Mutations in a minibinder against fumarylacetoacetate hydrolase

The target is a fumarylacetoacetate hydrolase from the Terrabacteria group.

Target sequence: MALLVRTSDGRTDGRAGGERWQLRDGGSAVEAPPLHELLRVPLDEARAVLARAQRAGAAADADAPLLAPVDTQEVWAAGVTYLRSRDGRAEESDHADVYDLVYAADRPEVFFKATAARVVGPGGAVGVRVDSGWDVPEPEVGLVLNSRGELFGYVPGDDVSSRTIEGENPLYLPQAKVYSRSCSLGPGVVPVWDAPQGPLAVAVTIERGGATVYEDATTTASMARSFTELAAWLFAGLDFPDGVVLLTGTGLVPPPEVTLLEGDVVTVRVDGVGELTNPVVRVGRQPAALRTAAETSQLATSWSPSTKPAAWPSAL

Starting binder sequence: MTRKEFEKRHKALRAEFNEIVARFMEDNGLGKSDPRVIALALAAVSTLDTLTAHFDKEQLAKS

Backbone model:
């Protein structure tokens, strides 16, 4: 099974010009074109290019360190795509449930997650915000879509999220989802012609101090929306000349007792696609400390008897 | 309050919101995809989620 990976050559520490793409299979590696070139062309052309690389490509260093398997692609994500959330109702109710009404709307939840440069690769640390108290991994199948909206392949992903911030106010969703180290992808892209043809099994584990504190699994057979539907909604309003990654939501949400803590290790597995492991760190700064520093600096540099310092607006 | 007590009250409030939305739909002849129905359901979901967030924040401060 072939795996398209982005690697560092070690000499440039992942700087511009030091990264390479490889096609890896069974311990061997060959040079491959970068993902953005594969995603600019029709799917069968990309397949032919990779087939030529596999037959006759220059040998590459199979031990080169892995980077996140994106170069220019944005990462977008879908929410509330699995069926598991509605079925604690024992009553034969004539009434529709408010959560079902919100989540069964024709337009799915689709949101921006990360620029390519912000994506954490295999073994890199994913983040939980210092101003959040309940943080979760969101293990998801990532669709790698080309510029035509065709499915090129799959990648495991972690849509790390703040449940605290999302739960405070629906308007805070971007802050709950988009922050330093909130998205990881890896270890590579499995082309769709090498991937399982049926539903994909998805699993997550959280390890703490060497012990498993959470473990669960599901399949994409439990999704209420198809990959094709989600991709169509994403492309309805956006063009992606270099392709895009679409994280397809999660059916696995740890309970609050199993919030992510610094030092945890999260593993996302998508059977037949790959396994992605990331340690957890705290990221960011408390807003009050930043506001005080900005106000003190502004007062120190701009104060005059005739000028009031600009105050940083309170949030509401 | 314990988590079990919170979950019981949260479930009960959710059921009350379901009744309010159903009555609104019936009284106005509206289907479940109508934007007015969805707006009302969103207000209910936001309330329920905010209560959960506050409960969880209090539990973490105690642990």
């Amino acid at each position: 099974m072939a795996l398209l990976v982005r690697t560092s050559d070690g000499r440039t520490d992942g700087r511009a010009g030091g990264e390479r793409w490889q096609l890896r299979d069974g311990g061997s590696a060959v040079e491959a074109p970068p993902l953005h070139e594969l995603l600019r062309v029709p799917l069968d052309e990309a397949r032919a290019v990779l087939a030529r690389a596999q037959r006759a490509g220059a040998a590459a260093d199979a031990d080169a360190p892995l980077l996140a398997p994106v170069d220019t692609q944005e990462v977008w994500a879908a929410g509330v795509t699995y069926l598991r959330s509605r079925d604690g109702r024992a009553e034969e109710s004539d009434h529709a449930d408010v959560y079902d009404l919100v989540y069964a709307a024709d337009r799915p939840e689709v949101f921006f997650k990360a620029t390519a440069a912000r994506v954490v690769g295999p073994g890199g640390a994913v983040g939980v915000r210092v101003d959040s108290g309940w943080d979760v991994p969101e293990p998801e199948v990532g669709l790698v879509l080309n510029s035509r909206g065709e499915l090129f392949g799959y990648v495991p992903g972690d849509d790390v999220s703040s449940r605290t911030i999302e739960g405070e106010n629906p308007l805070y969703l971007p802050q709950a989802k988009v922050y330093s180290r909130s998205c990881s992808l890896g270890p590579g892209v499995v082309p769709v012609w090498d991937a399982p043809q049926g539903p994909l099994a998805v699993a997550v584990t959280i390890e703490r101090g060497g012990a498993t504190v959470y473990e669960d699994a599901t399949t994409t057979a439990s999704m209420a929306r198809s990959f094709t539907e989600l991709a169509a909604w994403l492309f309805a309003g956006l063009d992606f000349p270099d392709g895009v990654v679409l994280l397809t939501g999660t059916g696995l949400v740890p309970p609050p007792e199993v919030t992510l803590l610094e030092g945890d290790v999260v593993t996302v597995r998508v059977d037949g696609v790959g396994e992605l492991t990331n340690p957890v760190v705290r990221v960011g700064r408390q807003p009050a400390a930043l506001r005080t520093a900005a106000e003190t600096s502004q007062l120190a540099t701009s104060w005059s008897p005739s000028t009031k310092p600009a105050a940083w607006p309170s949030a509401l | 309050m314990t988590r079990k007590e919170f979950e019981k009250r949260h479930k009960a409030l959710r059921a009350e919101f379901n009744e309010i939305v159903a009555r609104f739909m019936e009284d106005n002849g509206l289907g479940k995809s109508d934007p007015r129905v969805i707006a009302l359901a969103l207000a209910a979901v936001s309330t329920l989620d905010t209560l959960t967030a506050h409960f969880d924040k209090e539990q973490l401060a105690k642990s």

Every structure and every effect on binding described here is a computational prediction, not a measurement.

The first trial changes the binder's lysine 57 to valine. Lys57 sits in helix 2 and has no lasting contact with the target. With this variant, binding is expected to stay level with the baseline, meaning the best design so far, here the starting sequence. Val57 only grazes the target's Thr164, perhaps too lightly to matter, and the mutation is not kept.

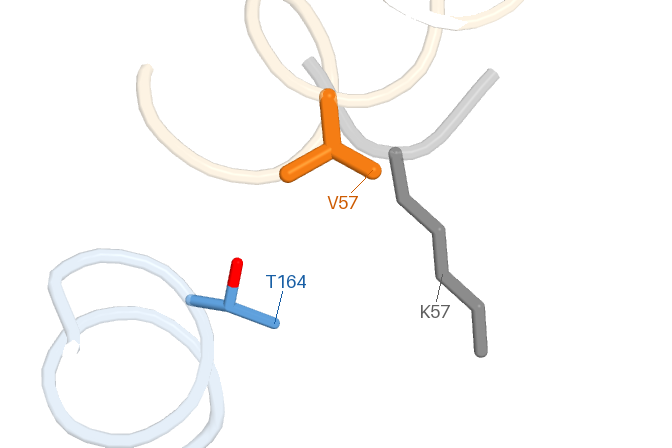
Lysine 57 to valine beside the target's Thr164, with the old side chain gray, the new one orange and the target blue. These views use one predicted model apiece and draw its polar contacts as dashes; the description keeps to bonds found in a majority of the models.

The next trial changes aspartate 49 to arginine, also in helix 2. Asp49 makes a hydrogen bond to the target's Tyr99. For this charge reversal, predicted binding is steady. Arg49 forms a salt bridge with the target's Glu166 instead, so one polar interaction seems to substitute for another. The baseline retains aspartate.

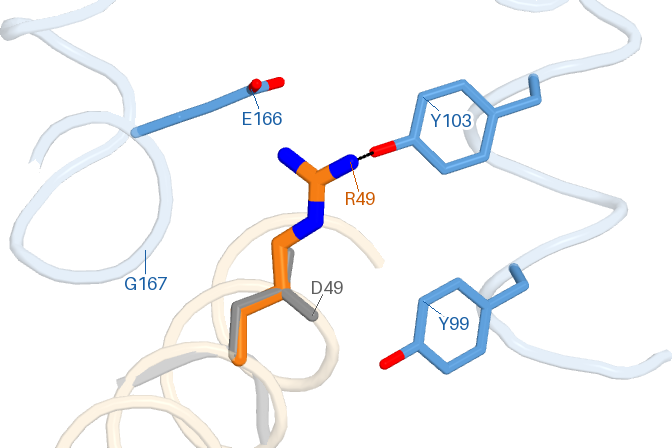
Aspartate 49 to arginine, with the target's Tyr99, Tyr103, Glu166 and Gly167.

Isoleucine 38 to tyrosine alters a helix 2 residue that brushes the target's Leu101 and Ala105. The modelled interface after this mutation is plausibly less stable. The binder cannot be placed reliably, so there are no new contacts to read. An aromatic ring may be too bulky for this spot, and Ile38 stays.

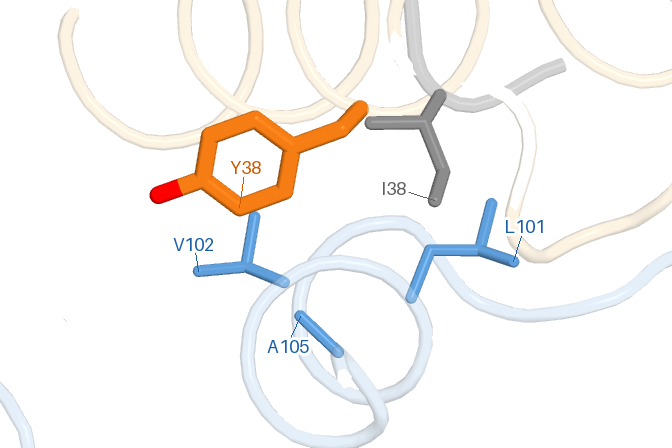
Isoleucine 38 to tyrosine, near the target's Leu101, Val102 and Ala105.

Alanine 43 to glycine removes the methyl group from a helix 2 residue with no regular target contact. What this produces is weaker predicted binding, with no dependable bound arrangement. Contacts do not explain the loss, but glycine makes the backbone more flexible and may loosen the helix that carries much of the interface. Alanine is retained.

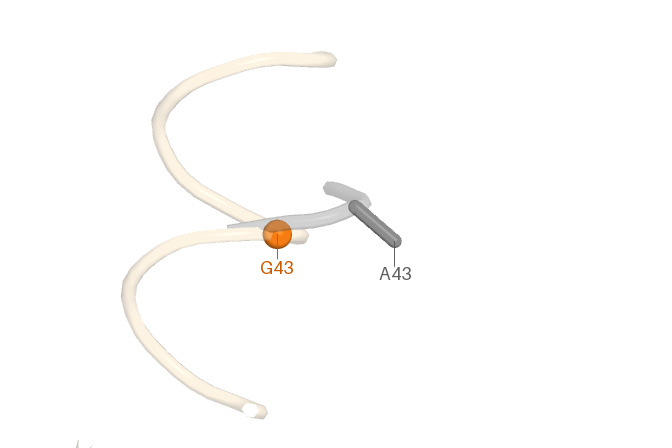
Alanine 43 to glycine, with no target residue near enough to draw.

Farther along helix 2, a trial changes aspartate 56 to methionine. Asp56 rests against the target's loop residues Trp134 and Pro256. Once methionine is in place, binding is expected to match the baseline. Met56 meets the same partners, which suggests that a longer, hydrophobic side chain offers no net advantage here. It is not carried forward.

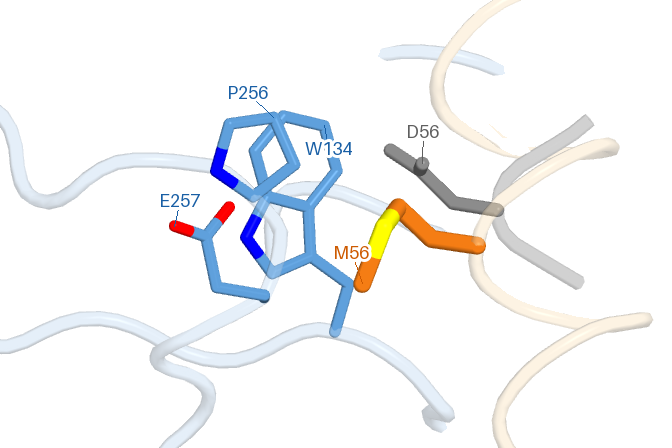
Aspartate 56 to methionine, with the target's Trp134, Pro256 and Glu257.

Isoleucine 38 to tryptophan returns to the binder position that lightly touches the target's Leu101 and Ala105. For tryptophan, computed binding is lower, and the binder's placement is uncertain. Both tyrosine and tryptophan fare worse than isoleucine, consistent with a site that has room for a compact aliphatic group but not a broad ring. The baseline is unchanged.

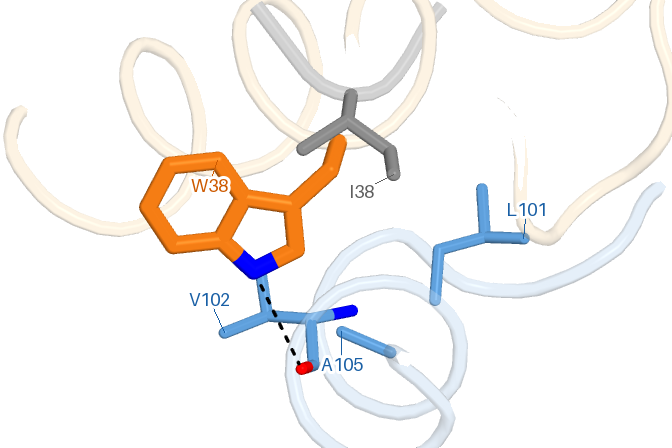
Isoleucine 38 to tryptophan, near the target's Leu101, Val102 and Ala105.

In the loop between the binder's helices, the next mutation is lysine 32 to isoleucine. Lys32 lies against the target's Leu101. The predicted interface afterward is plausibly less stable. Ile32 still reaches Leu101, but the binder's distant Asp56 loses contact with the target's Trp134. A side chain branched close to the backbone may reshape the loop and shift how the binder sits. Lys32 remains.

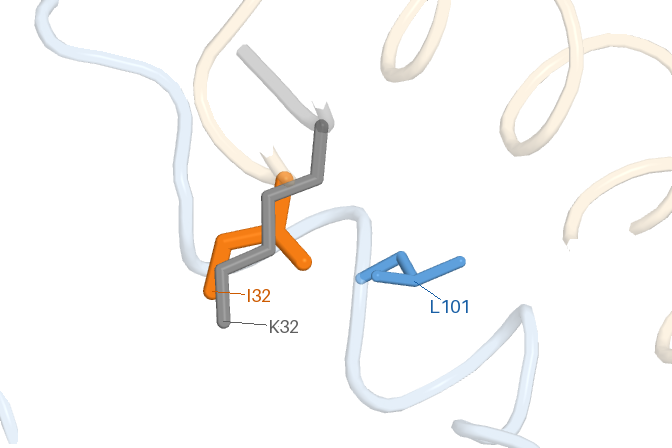
Lysine 32 to isoleucine, beside the target's Leu101.

Asparagine 18 to aspartate replaces an amide with a carboxylate in helix 1. Asn18 sits against the target's Asp97 and hydrogen bonds both to it and to the backbone of neighbouring Val98. What the mutation yields is weaker predicted binding, without a trustworthy bound structure. Aspartate has nearly the same shape, but it lacks the amide's hydrogen bond donor and would probably repel Asp97. Asparagine stays.

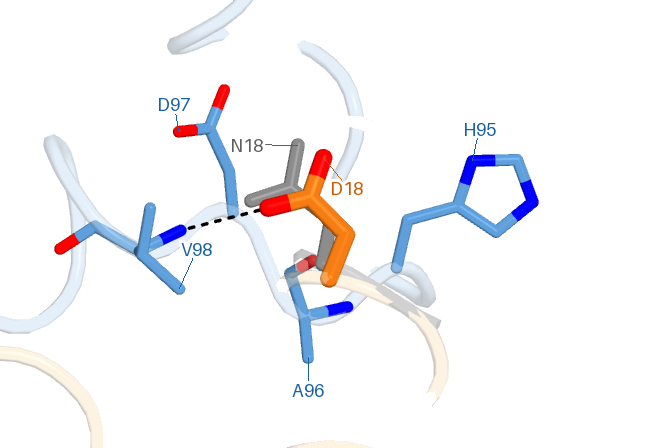
Asparagine 18 to aspartate, with the target's His95, Ala96, Asp97 and Val98.

Leucine 48 to arginine changes a helix 2 residue that leans on the target's Tyr99. With this variant, binding is expected to fall far below the baseline. No reliable placement emerges. The likely cost is putting a long, charged side chain where leucine provides a nonpolar surface for the tyrosine ring. The mutation is dropped.

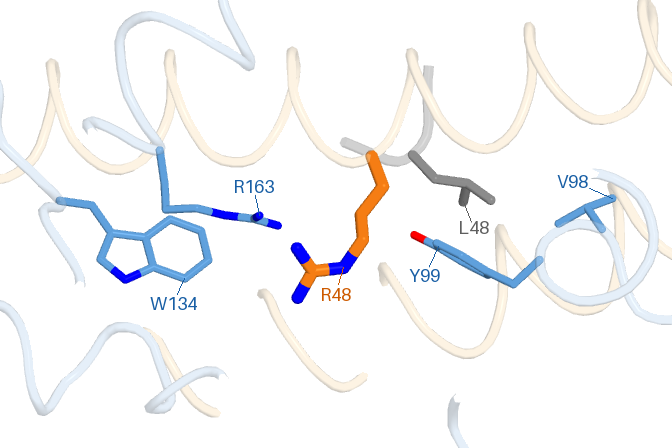
Leucine 48 to arginine, among the target's Val98, Tyr99, Trp134 and Arg163.

The next trial changes aspartate 56 to asparagine, at the helix 2 position touching the target's Trp134 and Pro256. For this mutation, predicted binding is much higher, and the variant becomes the baseline. Asn56 keeps the same neighbours, so contacts alone do not explain the gain. A neutral amide may be easier than a carboxylate to shelter against these rings. Since methionine also removes the charge without helping, asparagine's small size or polarity probably matters too.

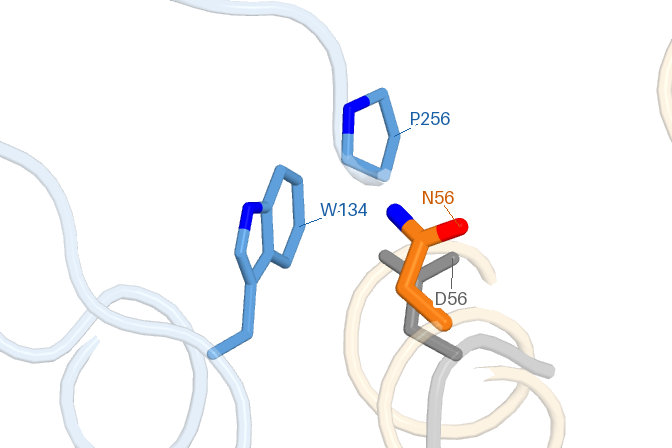
Aspartate 56 to asparagine, beside the target's Trp134 and Pro256.

With Asn56 carried forward, a trial changes alanine 41 to methionine. Ala41, in helix 2, nestles against the target's Val98 and Leu101. The modelled interface after this change is plausibly far less stable, and the binder finds no well-defined position. Although methionine is hydrophobic like those partners, the two helices probably approach too closely to admit it. Ala41 is kept.

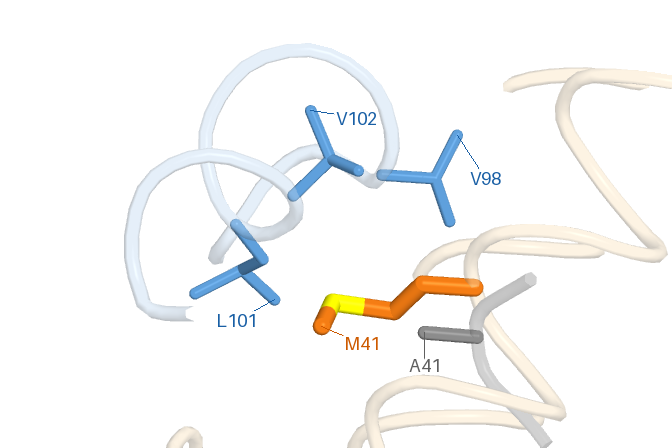
Alanine 41 to methionine, with the target's Val98, Leu101 and Val102.

Asparagine 18 to methionine replaces the helix 1 amide that hydrogen bonds to the target's Asp97 and Val98 backbone. What it produces is much weaker predicted binding. Met18 touches the target's Ala96, Asp97, Val98 and Leu101, but the hydrogen bonds are gone. The binder's Glu19 and Ala22 also lose the target's His95, and the binder's Val37 loses Leu101. Together with the aspartate result, this suggests that the amide holds this stretch of target in register in a way that added packing cannot. Asn18 remains.

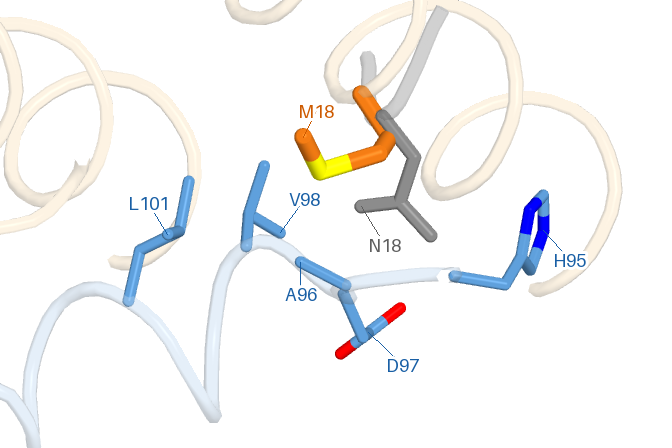
Asparagine 18 to methionine, with the target's His95 through Val98 and Leu101.

Serine 33 to lysine lengthens a binder loop residue that has no persistent contact with the target. Once lysine is introduced, binding is expected to increase relative to the baseline. Lys33 forms a salt bridge with the target's loop residue Asp106, apparently supplying the reach and positive charge that serine lacks. The new baseline carries both Lys33 and Asn56.

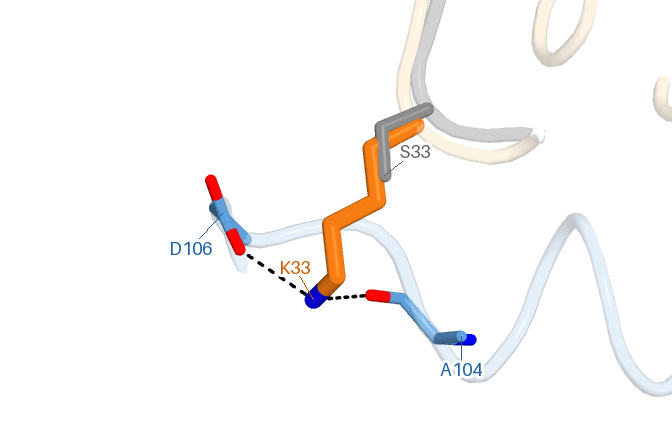
Serine 33 to lysine, near the target's Ala104 and Asp106.

In helix 1, the next mutation is lysine 11 to tyrosine. Lys11 makes no consistent target contact in this baseline. For tyrosine, computed binding is about the same. Tyr11 settles against the target's Arg89, while the binder's Val37 loses contact with the target's Leu101. The gain and loss may offset each other, and lysine stays.

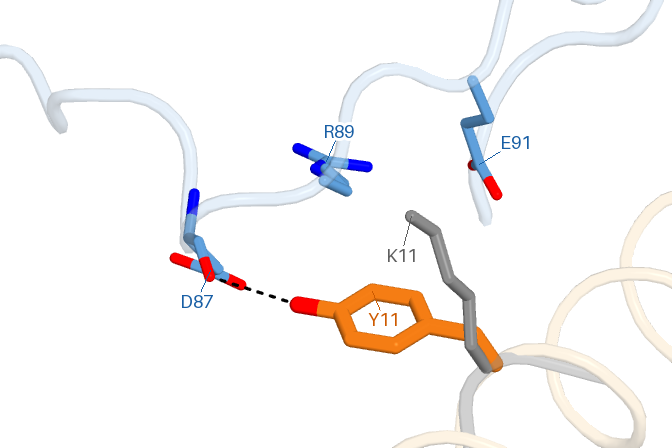
Lysine 11 to tyrosine, with the old binder overlaid on the new pose near the target's Asp87, Arg89 and Glu91.

Threonine 50 to isoleucine changes a helix 2 residue that touches the target's Gly167 and hydrogen bonds to its backbone. The predicted interface after the mutation is plausibly less stable. Ile50 only skims the target's Gly167 and Pro170. Glycine leaves its backbone accessible, which probably suits threonine's hydroxyl better than a purely nonpolar group. Thr50 is retained.

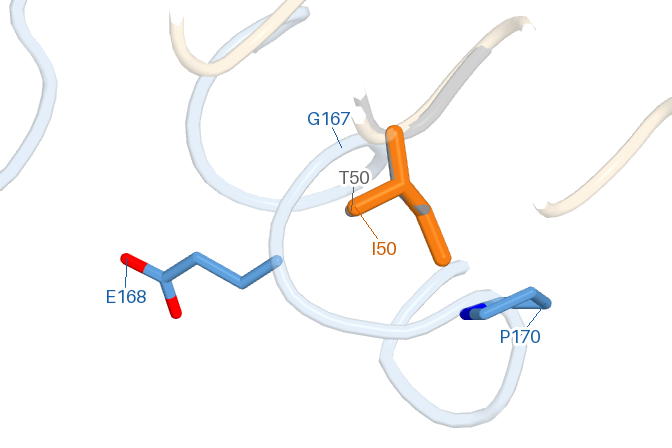
Threonine 50 to isoleucine, with the target's Gly167, Glu168 and Pro170.

One helical turn along, a trial changes alanine 53 to glutamate. Ala53 also sits against the target's Gly167. What this mutation gives is far weaker predicted binding. Glu53 contacts the target's Trp134 and Arg163 instead, with no salt bridge. The binder's Val21 gains contact with the target's Leu101, but binder residues Asp49 and Thr52 lose their packing against the target's Tyr99 and Trp134, respectively. The larger, charged side chain seems to disturb a close fit, and alanine stays.

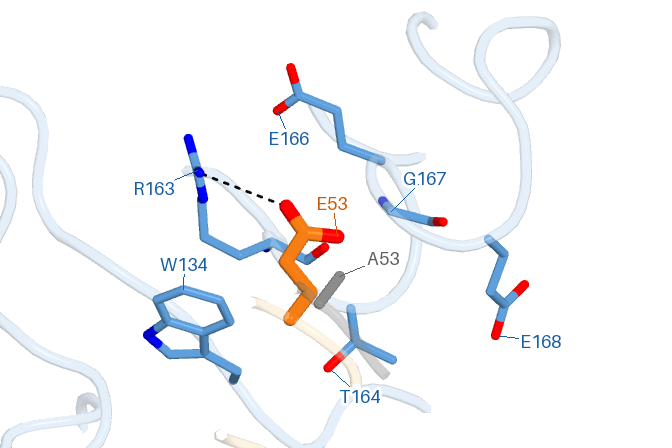
Alanine 53 to glutamate, with target residues including Trp134, Arg163 and Gly167.

Lysine 57 to valine is now tried on the baseline containing Lys33 and Asn56, where Lys57 of helix 2 just brushes the target's Thr164. With this variant, binding is expected to increase, and the mutation is kept. Val57 makes fuller contact with Thr164, and the binder's Asn56 gains a hydrogen bond to the backbone of the target's Pro256. Proline's backbone can only accept a hydrogen bond, which asparagine can donate and aspartate ordinarily cannot. That may be why the same mutation makes little difference beside Asp56 in the first trial.

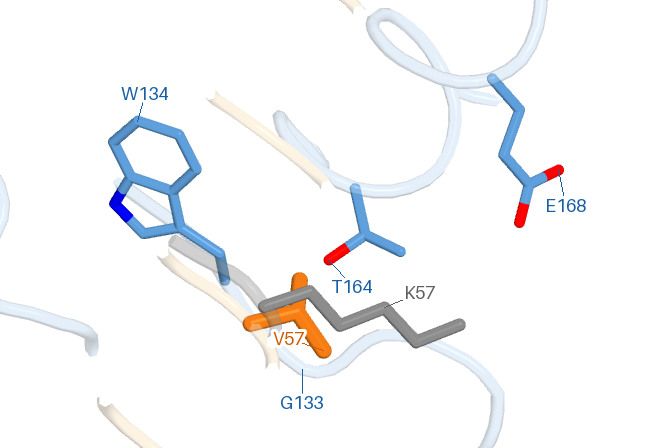
Lysine 57 to valine, with the target's Gly133, Trp134, Thr164 and Glu168.

The best design of the series combines serine 33 to lysine, aspartate 56 to asparagine and lysine 57 to valine. Its predicted binding ranks far above that of the start, and its interface is modelled with confidence.

Final binder sequence: MTRKEFEKRHKALRAEFNEIVARFMEDNGLGKKDPRVIALALAAVSTLDTLTAHFNVEQLAKS

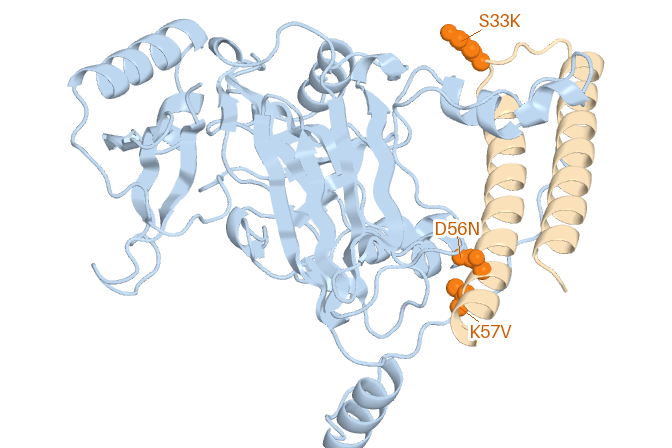
The whole final complex, with the target pale blue, the binder pale orange and side chains that differ from the start as orange spheres.

Against this target, the predictions favor a closely fitting helix 2 with compact nonpolar side chains. The binder's Ile38, Ala41, Val45 and Leu48 help cover the target's Val98, Tyr99, Leu101, Val102 and Ala105, while the binder's small Ala53 fits against the target's Gly167 and Trp134. Neutral polar groups are favored where the target offers its backbone: binder Asn18 at target Val98 and the adjacent Asp97, binder Thr50 at target Gly167, and binder Asn56 at target Pro256. Toward the edges, the predictions favor a lysine at binder position 33 to meet the target's Asp106 and, with Lys33 and Asn56 present, a valine at 57 against the target's Thr164.

The predictions disfavor aromatic rings at binder position 38, added bulk at 41, arginine at 48, glutamate at 53, and the loss of hydrogen bond donors at 18 or 50. They also argue against glycine at 43 and isoleucine at 32, probably because the shape of the binder's own helix and loop matters along with the contacts it makes.